Designing a nanobody against the S4 domain-containing protein YaaA

A binder for this site on YaaA, from a Caldilineaceae bacterium, faced a mixed chemical problem. Greasy side chains from a helix and a strand lay close to exposed backbone groups, glutamates and an arginine. Covering such a surface displaces water, so buried polar groups need new partners. All the complexes described here were modeled, and every binding outcome is a prediction drawn from them rather than a measurement.

Target: MEEYIKLDQFLKLARVVQTGGEAKFLIQSGEVTVNGVEETRRGRKLYHGDLVMIEGEEMLVMMHDVDEEDFDEQDTAEEDEVEQ

Starting nanobody: QVQLQESGGGTVQPGGSLKLSCSAAPEDFYRLGAMGWFRQAPGQEREFVAGINLDGGSTYYADSVKGRFTISRDNAMNAVYLQMNSVKAEDTAVYYCAAALVGFTGKRPERFDYWGQGTQVTVSS

Structure prediction before any mutation:
Amino acid sequence: MEEYIKLDQFLKLARVVQTGGEAKFLIQSGEVTVNGVEETRRGRKLYHGDLVMIEGEEMLVMMHDVDEEDFDEQDTAEEDEVEQ
Amino acid sequence: QVQLQESGGGTVQPGGSLKLSCSAAPEDFYRLGAMGWFRQAPGQEREFVAGINLDGGSTYYADSVKGRFTISRDNAMNAVYLQMNSVKAEDTAVYYCAAALVGFTGKRPERFDYWGQGTQVTVSS
């Protein structure tokens, strides 16, 4: 249970959105659920077996050993968090 | 850029079996979170067939192939296989190997980052 991926990172890696700004907008609109419950926090931690539903698609998170540093380099859209 | 190499396509009689394989270079294979198979018949959209995840090797299937097809993985060979049993005419299609960087049970083509060139499977009656 130590490994996780943030909801916004998951949506980018699953190609639901292309940028952190798109992820933030989609999540905050209330269209994403985690384990059947609406989630509006882009930083929600997802663990192995968590169920994400978006656009009528159910996707279980199946943790692969993913390096968070790689995400941070690709996730330059974290600048969107600063816009608030 | 990950390149996926498919093989094993061909002609098979109804009720018969075929095994498809898909491989990647070792340095690419270890970065993949999920791999799977899609298929496309002429005039139809590409549809999900089966997927497998790197974490624990868990598998998931389209309802239309459950009980007939088995997806499996061989880390030593950097390969994923689709064992197709009890094939039907409706299984005739070009079969595509696909890979995603994230581990998940995604089933839509747009969720997958890399694609093979496809291998034809024909079920002749």
């Amino acid at each position: 249970m130590e490994e996780y991926i943030k909801l916004d990172q998951f949506l980018k890696l699953a190609r639901v959105v292309q940028t952190g700004g798109e992820a933030k907008f989609l999540i905050q609109s209330g269209e994403v659920t985690v384990n059947g419950v609406e989630e509006t926090r882009r930083g929600r931690k997802l663990y192995h077996g968590d169920l994400v539903m978006i656009e009528g698609e159910e996707m279980l998170v199946m943790m692969h050993d993913v390096d968070e540093e790689d995400f941070d380099e690709q996730d330059t859209a974290e600048e969107d968090e600063v816009e608030q | 850029q990950v390149q996926l190499q498919e093989s094993g396509g061909g002609t098979v009689q109804p009720g018969g079996s075929l095994k498809l394989s898909c491989s990647a270079a070792p340095e690419d294979f270890y970065r993949l979170g999920a791999m799977g198979w899609f298929r496309q018949a002429p005039g139809q959209e590409r549809e999900f067939v089966a997927g497998i995840n790197l974490d624990g090797g868990s598998t998931y299937y389209a309802d239309s192939v459950k009980g007939r097809f088995t997806i499996s993985r061989d880390n030593a060979m950097n390969a994923v296989y689709l064992q197709m049993n009890s094939v039907k005419a409706e299984d005739t299609a070009v079969y595509y190997c696909a890979a995603a960087l994230v581990g998940f049970t995604g089933k839509r083509p747009e969720r997958f980052d890399y694609w093979g060139q496809g291998t034809q499977v024909t079920v002749s009656s």

Residues are numbered sequentially along each chain, not by an antibody scheme. Every edit was made to the binder, and each candidate was built from and compared with the incumbent, the best design so far. At the start, the binder's CDR3 loop supplied most of the contacts.

The first candidate combined Leu32→Phe in CDR1 with Arg111→Met in CDR3. Leu32 had grazed target His64, while Arg111 had packed against target Ala14, Val16 and Glu57, hydrogen-bonded to the Arg15 backbone and formed salt bridges with Glu55 and Glu57. By the model, the candidate was far less likely to bind. No reliable pose emerged. Losing the charge was a plausible cause, though the edits were not separated.

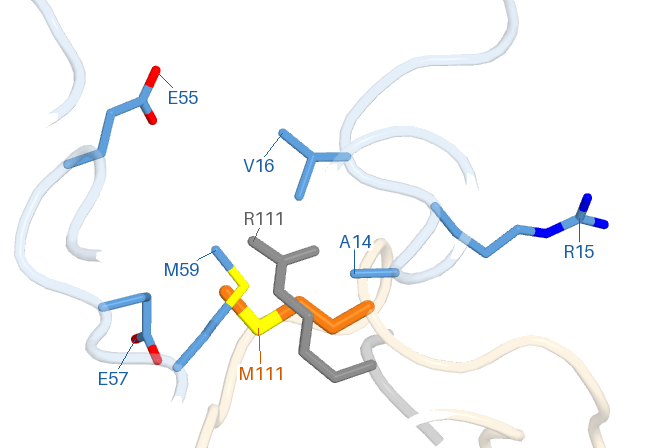
Arg111→Met near target Ala14, Val16, Glu55 and Glu57, with the old side chain gray, the new one orange and target residues blue. Here and below, any dashes link polar atoms that lie close in one sampled model; the description keeps to bonds found in a majority of the models.

Arg111→Lys changed only that arginine, with its salt bridges and packing. Binding was predicted to weaken greatly, and the complex could not be placed with confidence. Lysine kept the positive charge, so the site probably also needed the reach and flat, hydrogen-bonding guanidinium group of arginine.

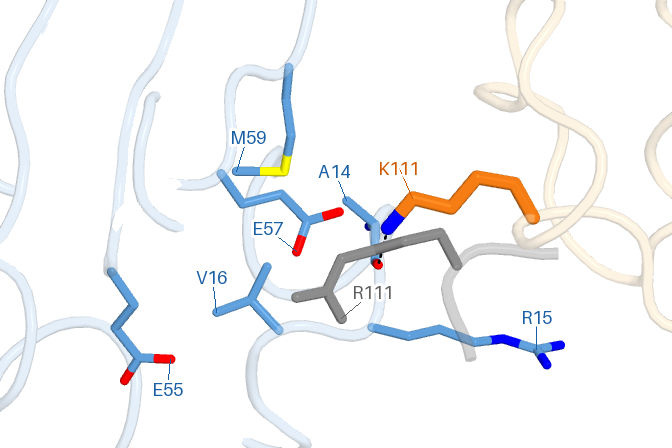
Arg111→Lys beside target Val16, Glu55 and Glu57.

Next came Asp55→Gly in CDR2 with Phe104→Leu in CDR3. Asp55 had rested against target His64, and Phe104 against target Phe10, Ala14 and Met59. The pair was expected to reduce affinity. The pose became uncertain; leucine may have filled the hydrophobic patch less well, but the glycine could also have contributed.

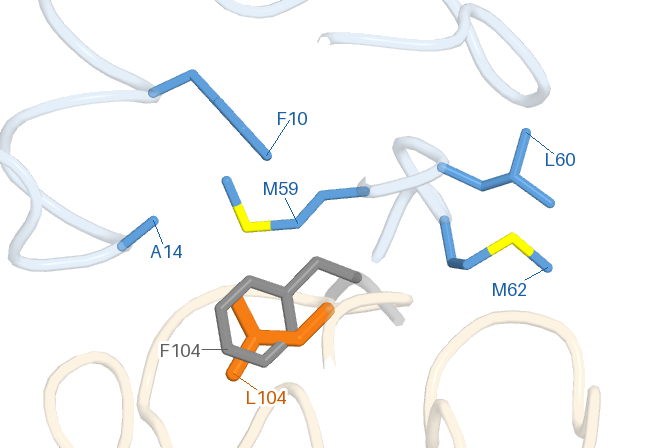
Phe104→Leu laid onto the earlier pose, with target Phe10, Ala14 and Met59.

Lys107→Arg and Asp113→Gly both fell in CDR3. The Lys107 backbone had hydrogen-bonded to target Glu57, and Asp113 had formed a salt bridge with target Arg15. This candidate was predicted to strengthen binding and became the incumbent. Arg107 kept the backbone bond, Gly113 only brushed Arg15, and binder Leu101 gained packing on target Leu13, while binder Arg108 lost its backbone bond to Glu57. The salt bridge was evidently dispensable here, though neither edit could be credited alone.

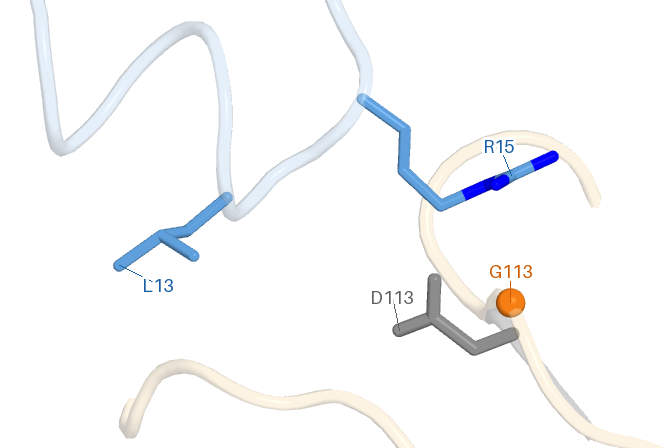
Asp113→Gly with target Leu13 and Arg15.

Arg111→Tyr replaced a side chain that still paired with target Glu55 and Glu57 and now also packed on Met59. A large drop in affinity was expected. No dependable pose was found, suggesting that a neutral ring with a hydroxyl could not stand in for guanidinium beside the carboxylates.

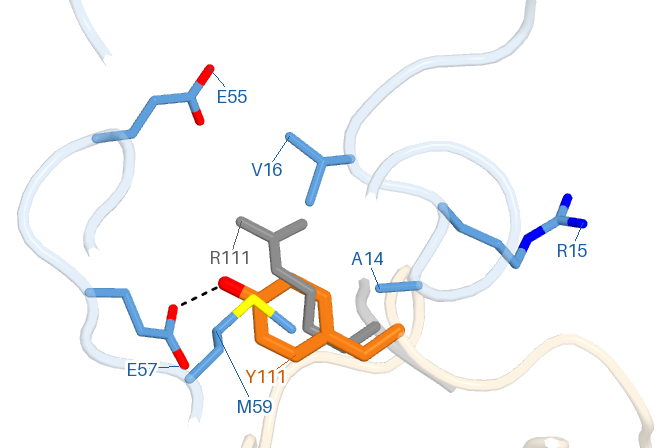
Arg111→Tyr among target Val16, Glu55, Glu57 and Met59.

In CDR2, Asn53→Gly removed a side chain that had packed on target Met62. The model made this candidate more likely to bind, and the edit was carried forward. Gly53 scarcely reached Met62, but binder Asp55 now packed there, and Arg111 lost contact with target Met59. Removing a polar amide beside the methionine may have let the loop settle more comfortably.

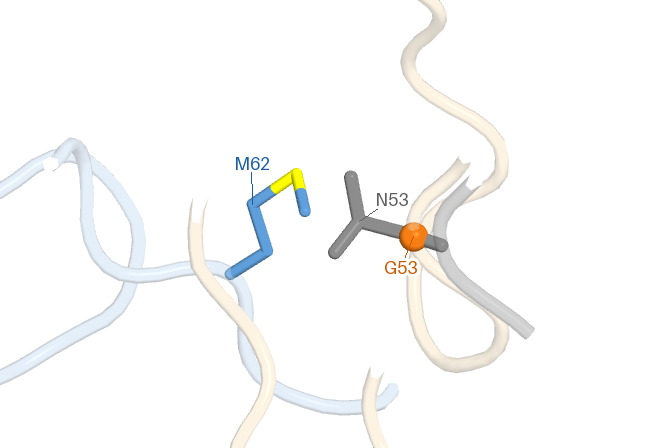
Asn53→Gly next to target Met62.

Gly103→Ala and Thr105→Pro altered the CDR3 stretch running along the target strand. Gly103 had shared a backbone hydrogen bond with target Met62. Thr105 had bonded to the target Leu60 backbone through its own backbone and hydroxyl, and packed on Leu60 and Met62. Binding was predicted to diminish sharply. The pose shifted toward target His64 and Asp65, Pro105 made no lasting contact, and Phe104 left target Phe10 and Ala14. Proline lacks both an amide hydrogen and a hydroxyl, which probably broke the pairing, although the alanine may have shared the blame.

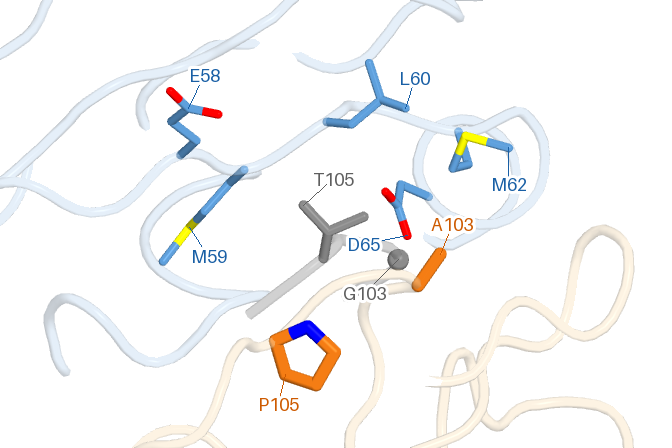
Gly103→Ala and Thr105→Pro with target Met59, Leu60, Met62 and Asp65.

Gly33→Leu in CDR1 came with Phe112→Tyr in CDR3. Gly33 had had no regular target contact, and Phe112 had only skimmed target Arg15. Together they were expected to enhance affinity, and both entered the incumbent. Leu33 lightly touched target Met62 and His64, and Tyr112 remained marginal. Binder Leu54 gained packing on His64 and Arg111 regained Met59, while Asp55 and Leu101 lost their packing. The benefit may have come indirectly, through loop shape.

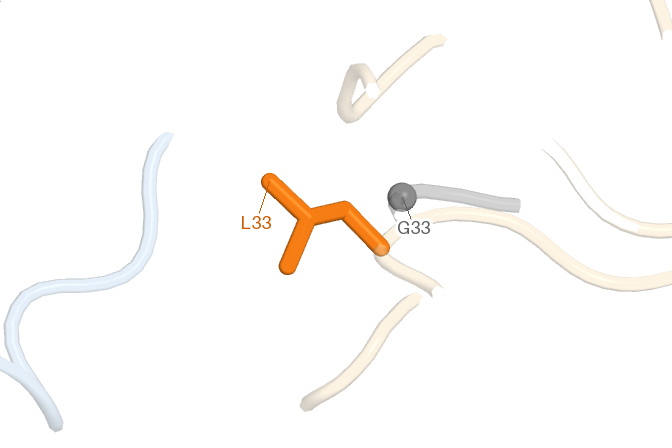
Gly33→Leu, with no target residue close enough to be drawn.

Asp55→Tyr was paired with Gly113→Ala. Asp55 by now had no consistent target contact, and Gly113 grazed target Arg15. The prediction was much weaker binding. Tyr55 packed on target His64 and Ala113 still grazed Arg15, but binder Leu54 lost His64 and Arg111 lost Met59. These small changes did not readily explain so large a fall.

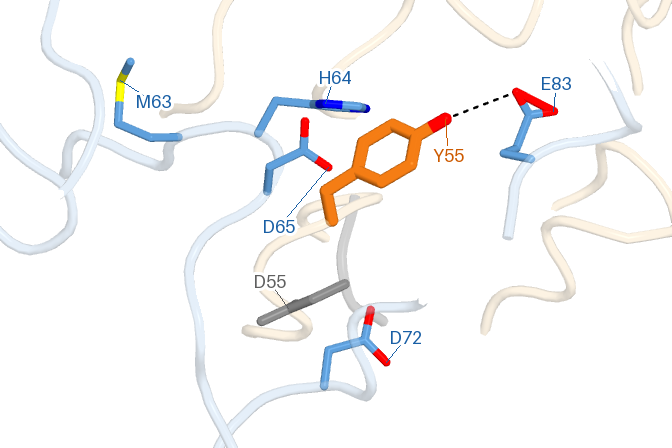
Asp55→Tyr, with the old binder laid onto the new pose, near target Met63, His64 and Asp65.

Asp55→Tyr was then combined with Ser58→Thr, a CDR2 position that had packed on target Met62. Predicted affinity stayed about level, and the incumbent remained. Tyr55 lay against target His64 and Thr58 against Met62, so the tyrosine was tolerable in this company.

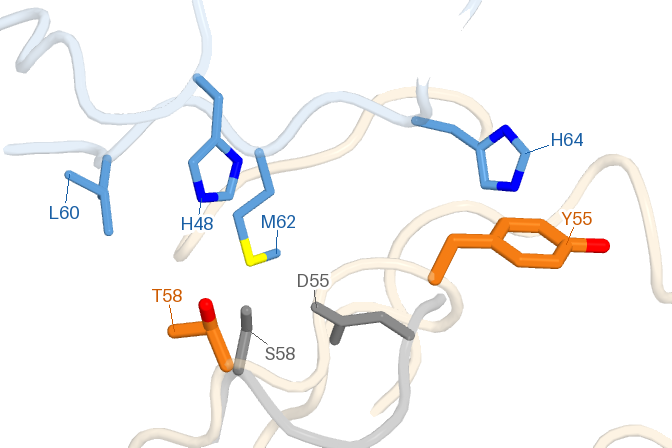
Asp55→Tyr and Ser58→Thr with target Leu60, Met62 and His64.

Thr105→Ser and Arg107→His changed the residues that had hydrogen-bonded to target Leu60 and Glu57, respectively. The result was far less likely to bind, by the model. Both new residues kept the old contacts, leaving the loss unexplained. The missing threonine methyl or arginine charge might have mattered.

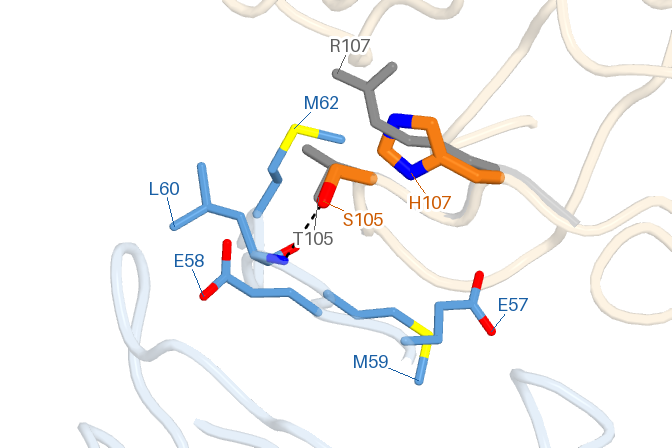
Thr105→Ser and Arg107→His along target Glu57, Met59 and Leu60.

Ser58→Thr and Gly113→Ala each added a methyl group, one where the binder had packed on target Met62 and one where it had brushed Arg15. Little change in affinity was expected, and neither was kept. The contacts stayed the same, suggesting spare room at both positions.

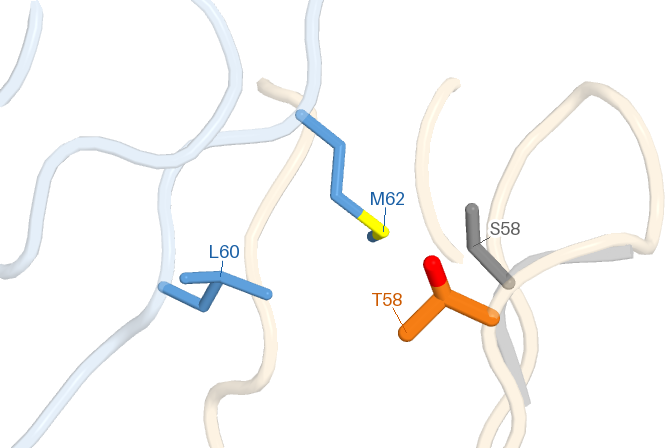
Ser58→Thr beside target Leu60 and Met62.

Gly113→Ala was also tried alone, at the same glancing contact with target Arg15. Predicted binding was essentially unchanged, and the glycine stayed. Ala113 remained peripheral, so this edit by itself could not account for the earlier fall alongside Tyr55.

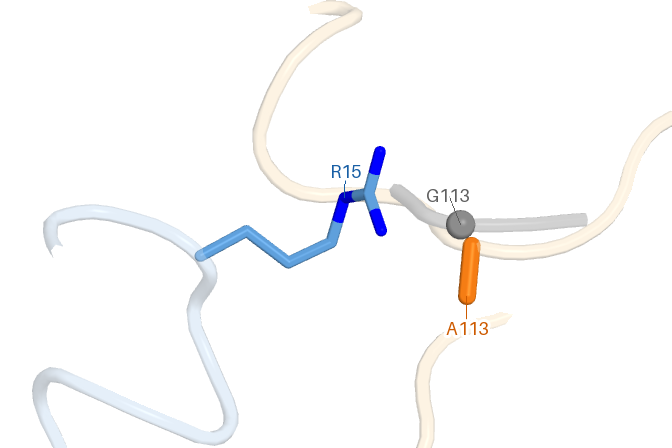
Gly113→Ala near target Arg15.

Ala34→Ser in CDR1 accompanied Asp55→Tyr. Ala34 had just reached target Met62, while Asp55 had lacked a stable partner. The candidate was about as likely to bind as the incumbent, by the model, and was set aside. Ser34 stayed marginal, and Tyr55 gained target His64 as binder Leu54 lost it, perhaps an even trade.

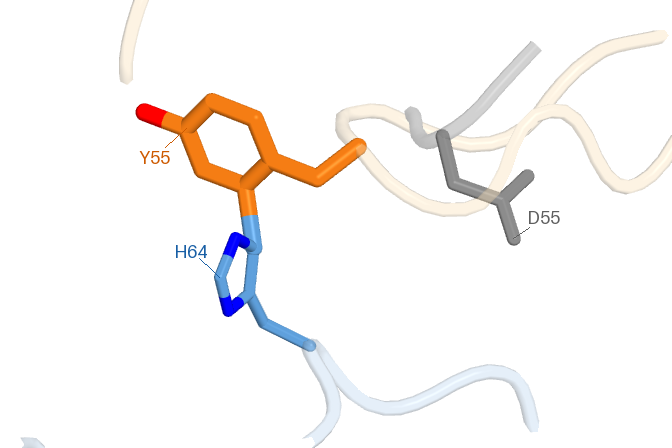
Asp55→Tyr with target His64.

Thr105→Ile exchanged the hydroxyl that had bonded to the target Leu60 backbone for a hydrocarbon branch. It was predicted to weaken binding severely. Ile105 kept the backbone-to-backbone bond and packed on Leu60 and Met62, but the side-chain bond vanished. The pose moved, pulling binder Val102 off target Phe10, Leu13 and Ala14 and creating contacts with target His48, Leu51 and Glu58. Threonine's hydroxyl and compact shape probably helped hold the loop in register.

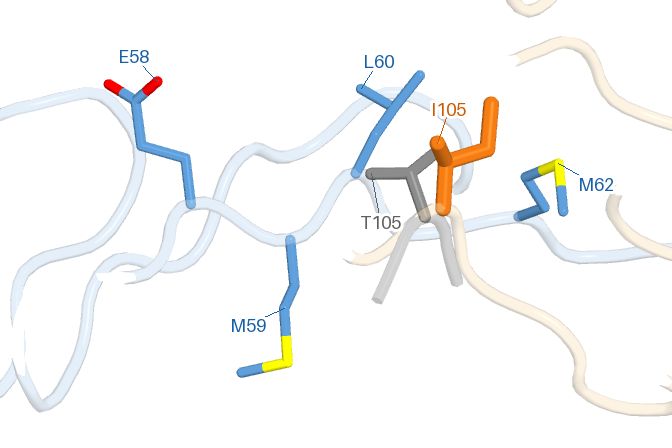
Thr105→Ile with target Glu58, Met59, Leu60 and Met62.

Met35→Ala in CDR1 was joined by Tyr112→Phe. Met35 had made no persistent target contact, and Tyr112 had skimmed target Arg15. Affinity was expected to fall. Neither position changed its contacts, but binder Leu54 lost target His64. One or both original residues may have supported the loops from within.

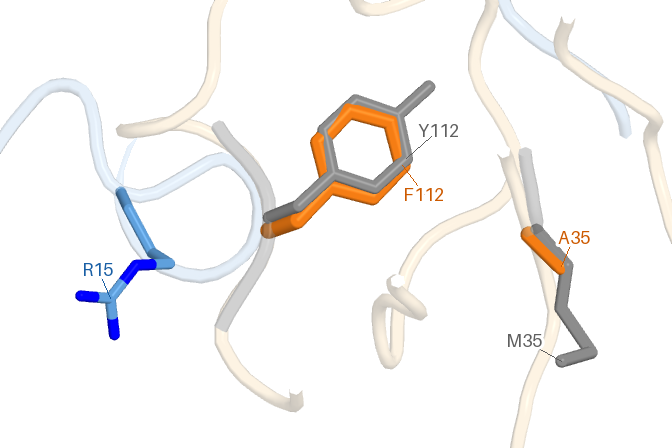
Tyr112→Phe and Met35→Ala, with target Arg15.

Another candidate joined Asp55→Tyr, at a position without a regular partner, to Gly106→Ser, where CDR3 had grazed target Glu57 and Met59. It was predicted neither to boost nor to diminish binding appreciably, so the incumbent stood. Tyr55 packed on and hydrogen-bonded to target His64. Ser106 bonded to Glu57 as binder Arg107 lost its bond there, which may have offset any gain.

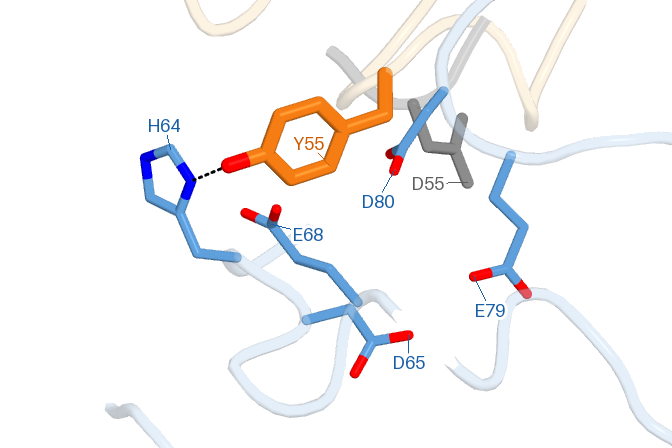
Asp55→Tyr, with the old binder laid onto the new pose, near target His64 and Asp65.

Gly53→Phe was combined with Phe104→Glu. Gly53 had lightly met target Met62, and Phe104 had covered target Phe10, Ala14 and Met59. The model rated this candidate much less likely to bind and gave it no trustworthy pose. Burying a carboxylate in a hydrophobic patch is costly, and a ring at position 53 may have crowded CDR2; either could have been responsible.

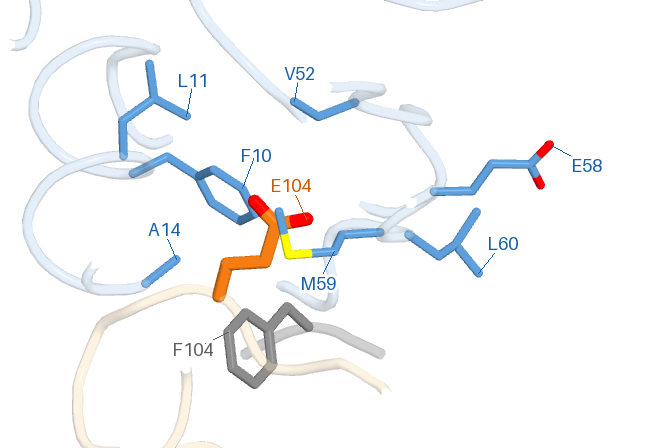
Phe104→Glu laid onto the earlier pose, with target Phe10, Ala14 and Met59.

The best design overall carried Gly33→Leu, Asn53→Gly, Lys107→Arg, Phe112→Tyr and Asp113→Gly. Its interface was modeled with confidence, and it was predicted to bind far more strongly than the starting nanobody.

Final nanobody: QVQLQESGGGTVQPGGSLKLSCSAAPEDFYRLLAMGWFRQAPGQEREFVAGIGLDGGSTYYADSVKGRFTISRDNAMNAVYLQMNSVKAEDTAVYYCAAALVGFTGRRPERYGYWGQGTQVTVSS

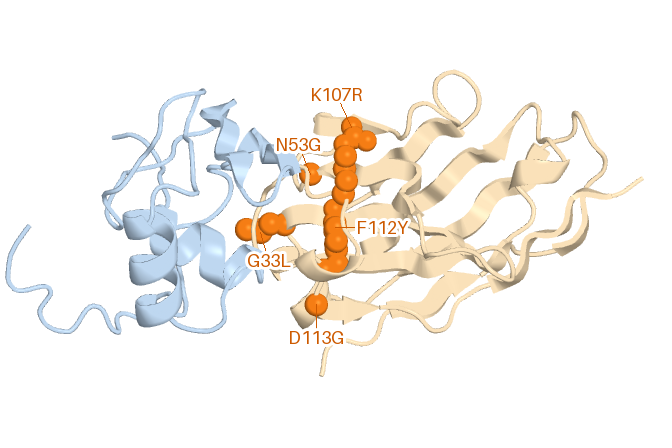
The whole final complex, with the target pale blue, the binder pale orange and side chains that differ from the start as orange spheres.

For this target, the predictions favored a binder whose CDR3 answered each kind of surface. Hydrophobic Val102 and aromatic Phe104 covered the patch formed by target Phe10, Leu13, Ala14 and Met59. Gly103 and Thr105 paired with the backbone of target Met62 and Leu60, with threonine preferred at 105. Arg111, helped by Arg108, met target Glu55 and Glu57, while the backbones of Arg107 and Glu110 bonded to target Glu57 and Arg15. At the rim, the predictions favored glycine over asparagine at binder position 53, with Leu54 on target His64 and Ser58 on Met62, and they tolerated small changes at binder positions 58 and 113.

The predictions argued most clearly against replacing Arg111, even with lysine, and against isoleucine at 105. Paired edits also cautioned against shrinking or charging Phe104, putting proline in the backbone-pairing stretch, or adding bulk at 53. Extra contacts at the rim, such as those of Tyr55, brought no predicted gain in the combinations tried.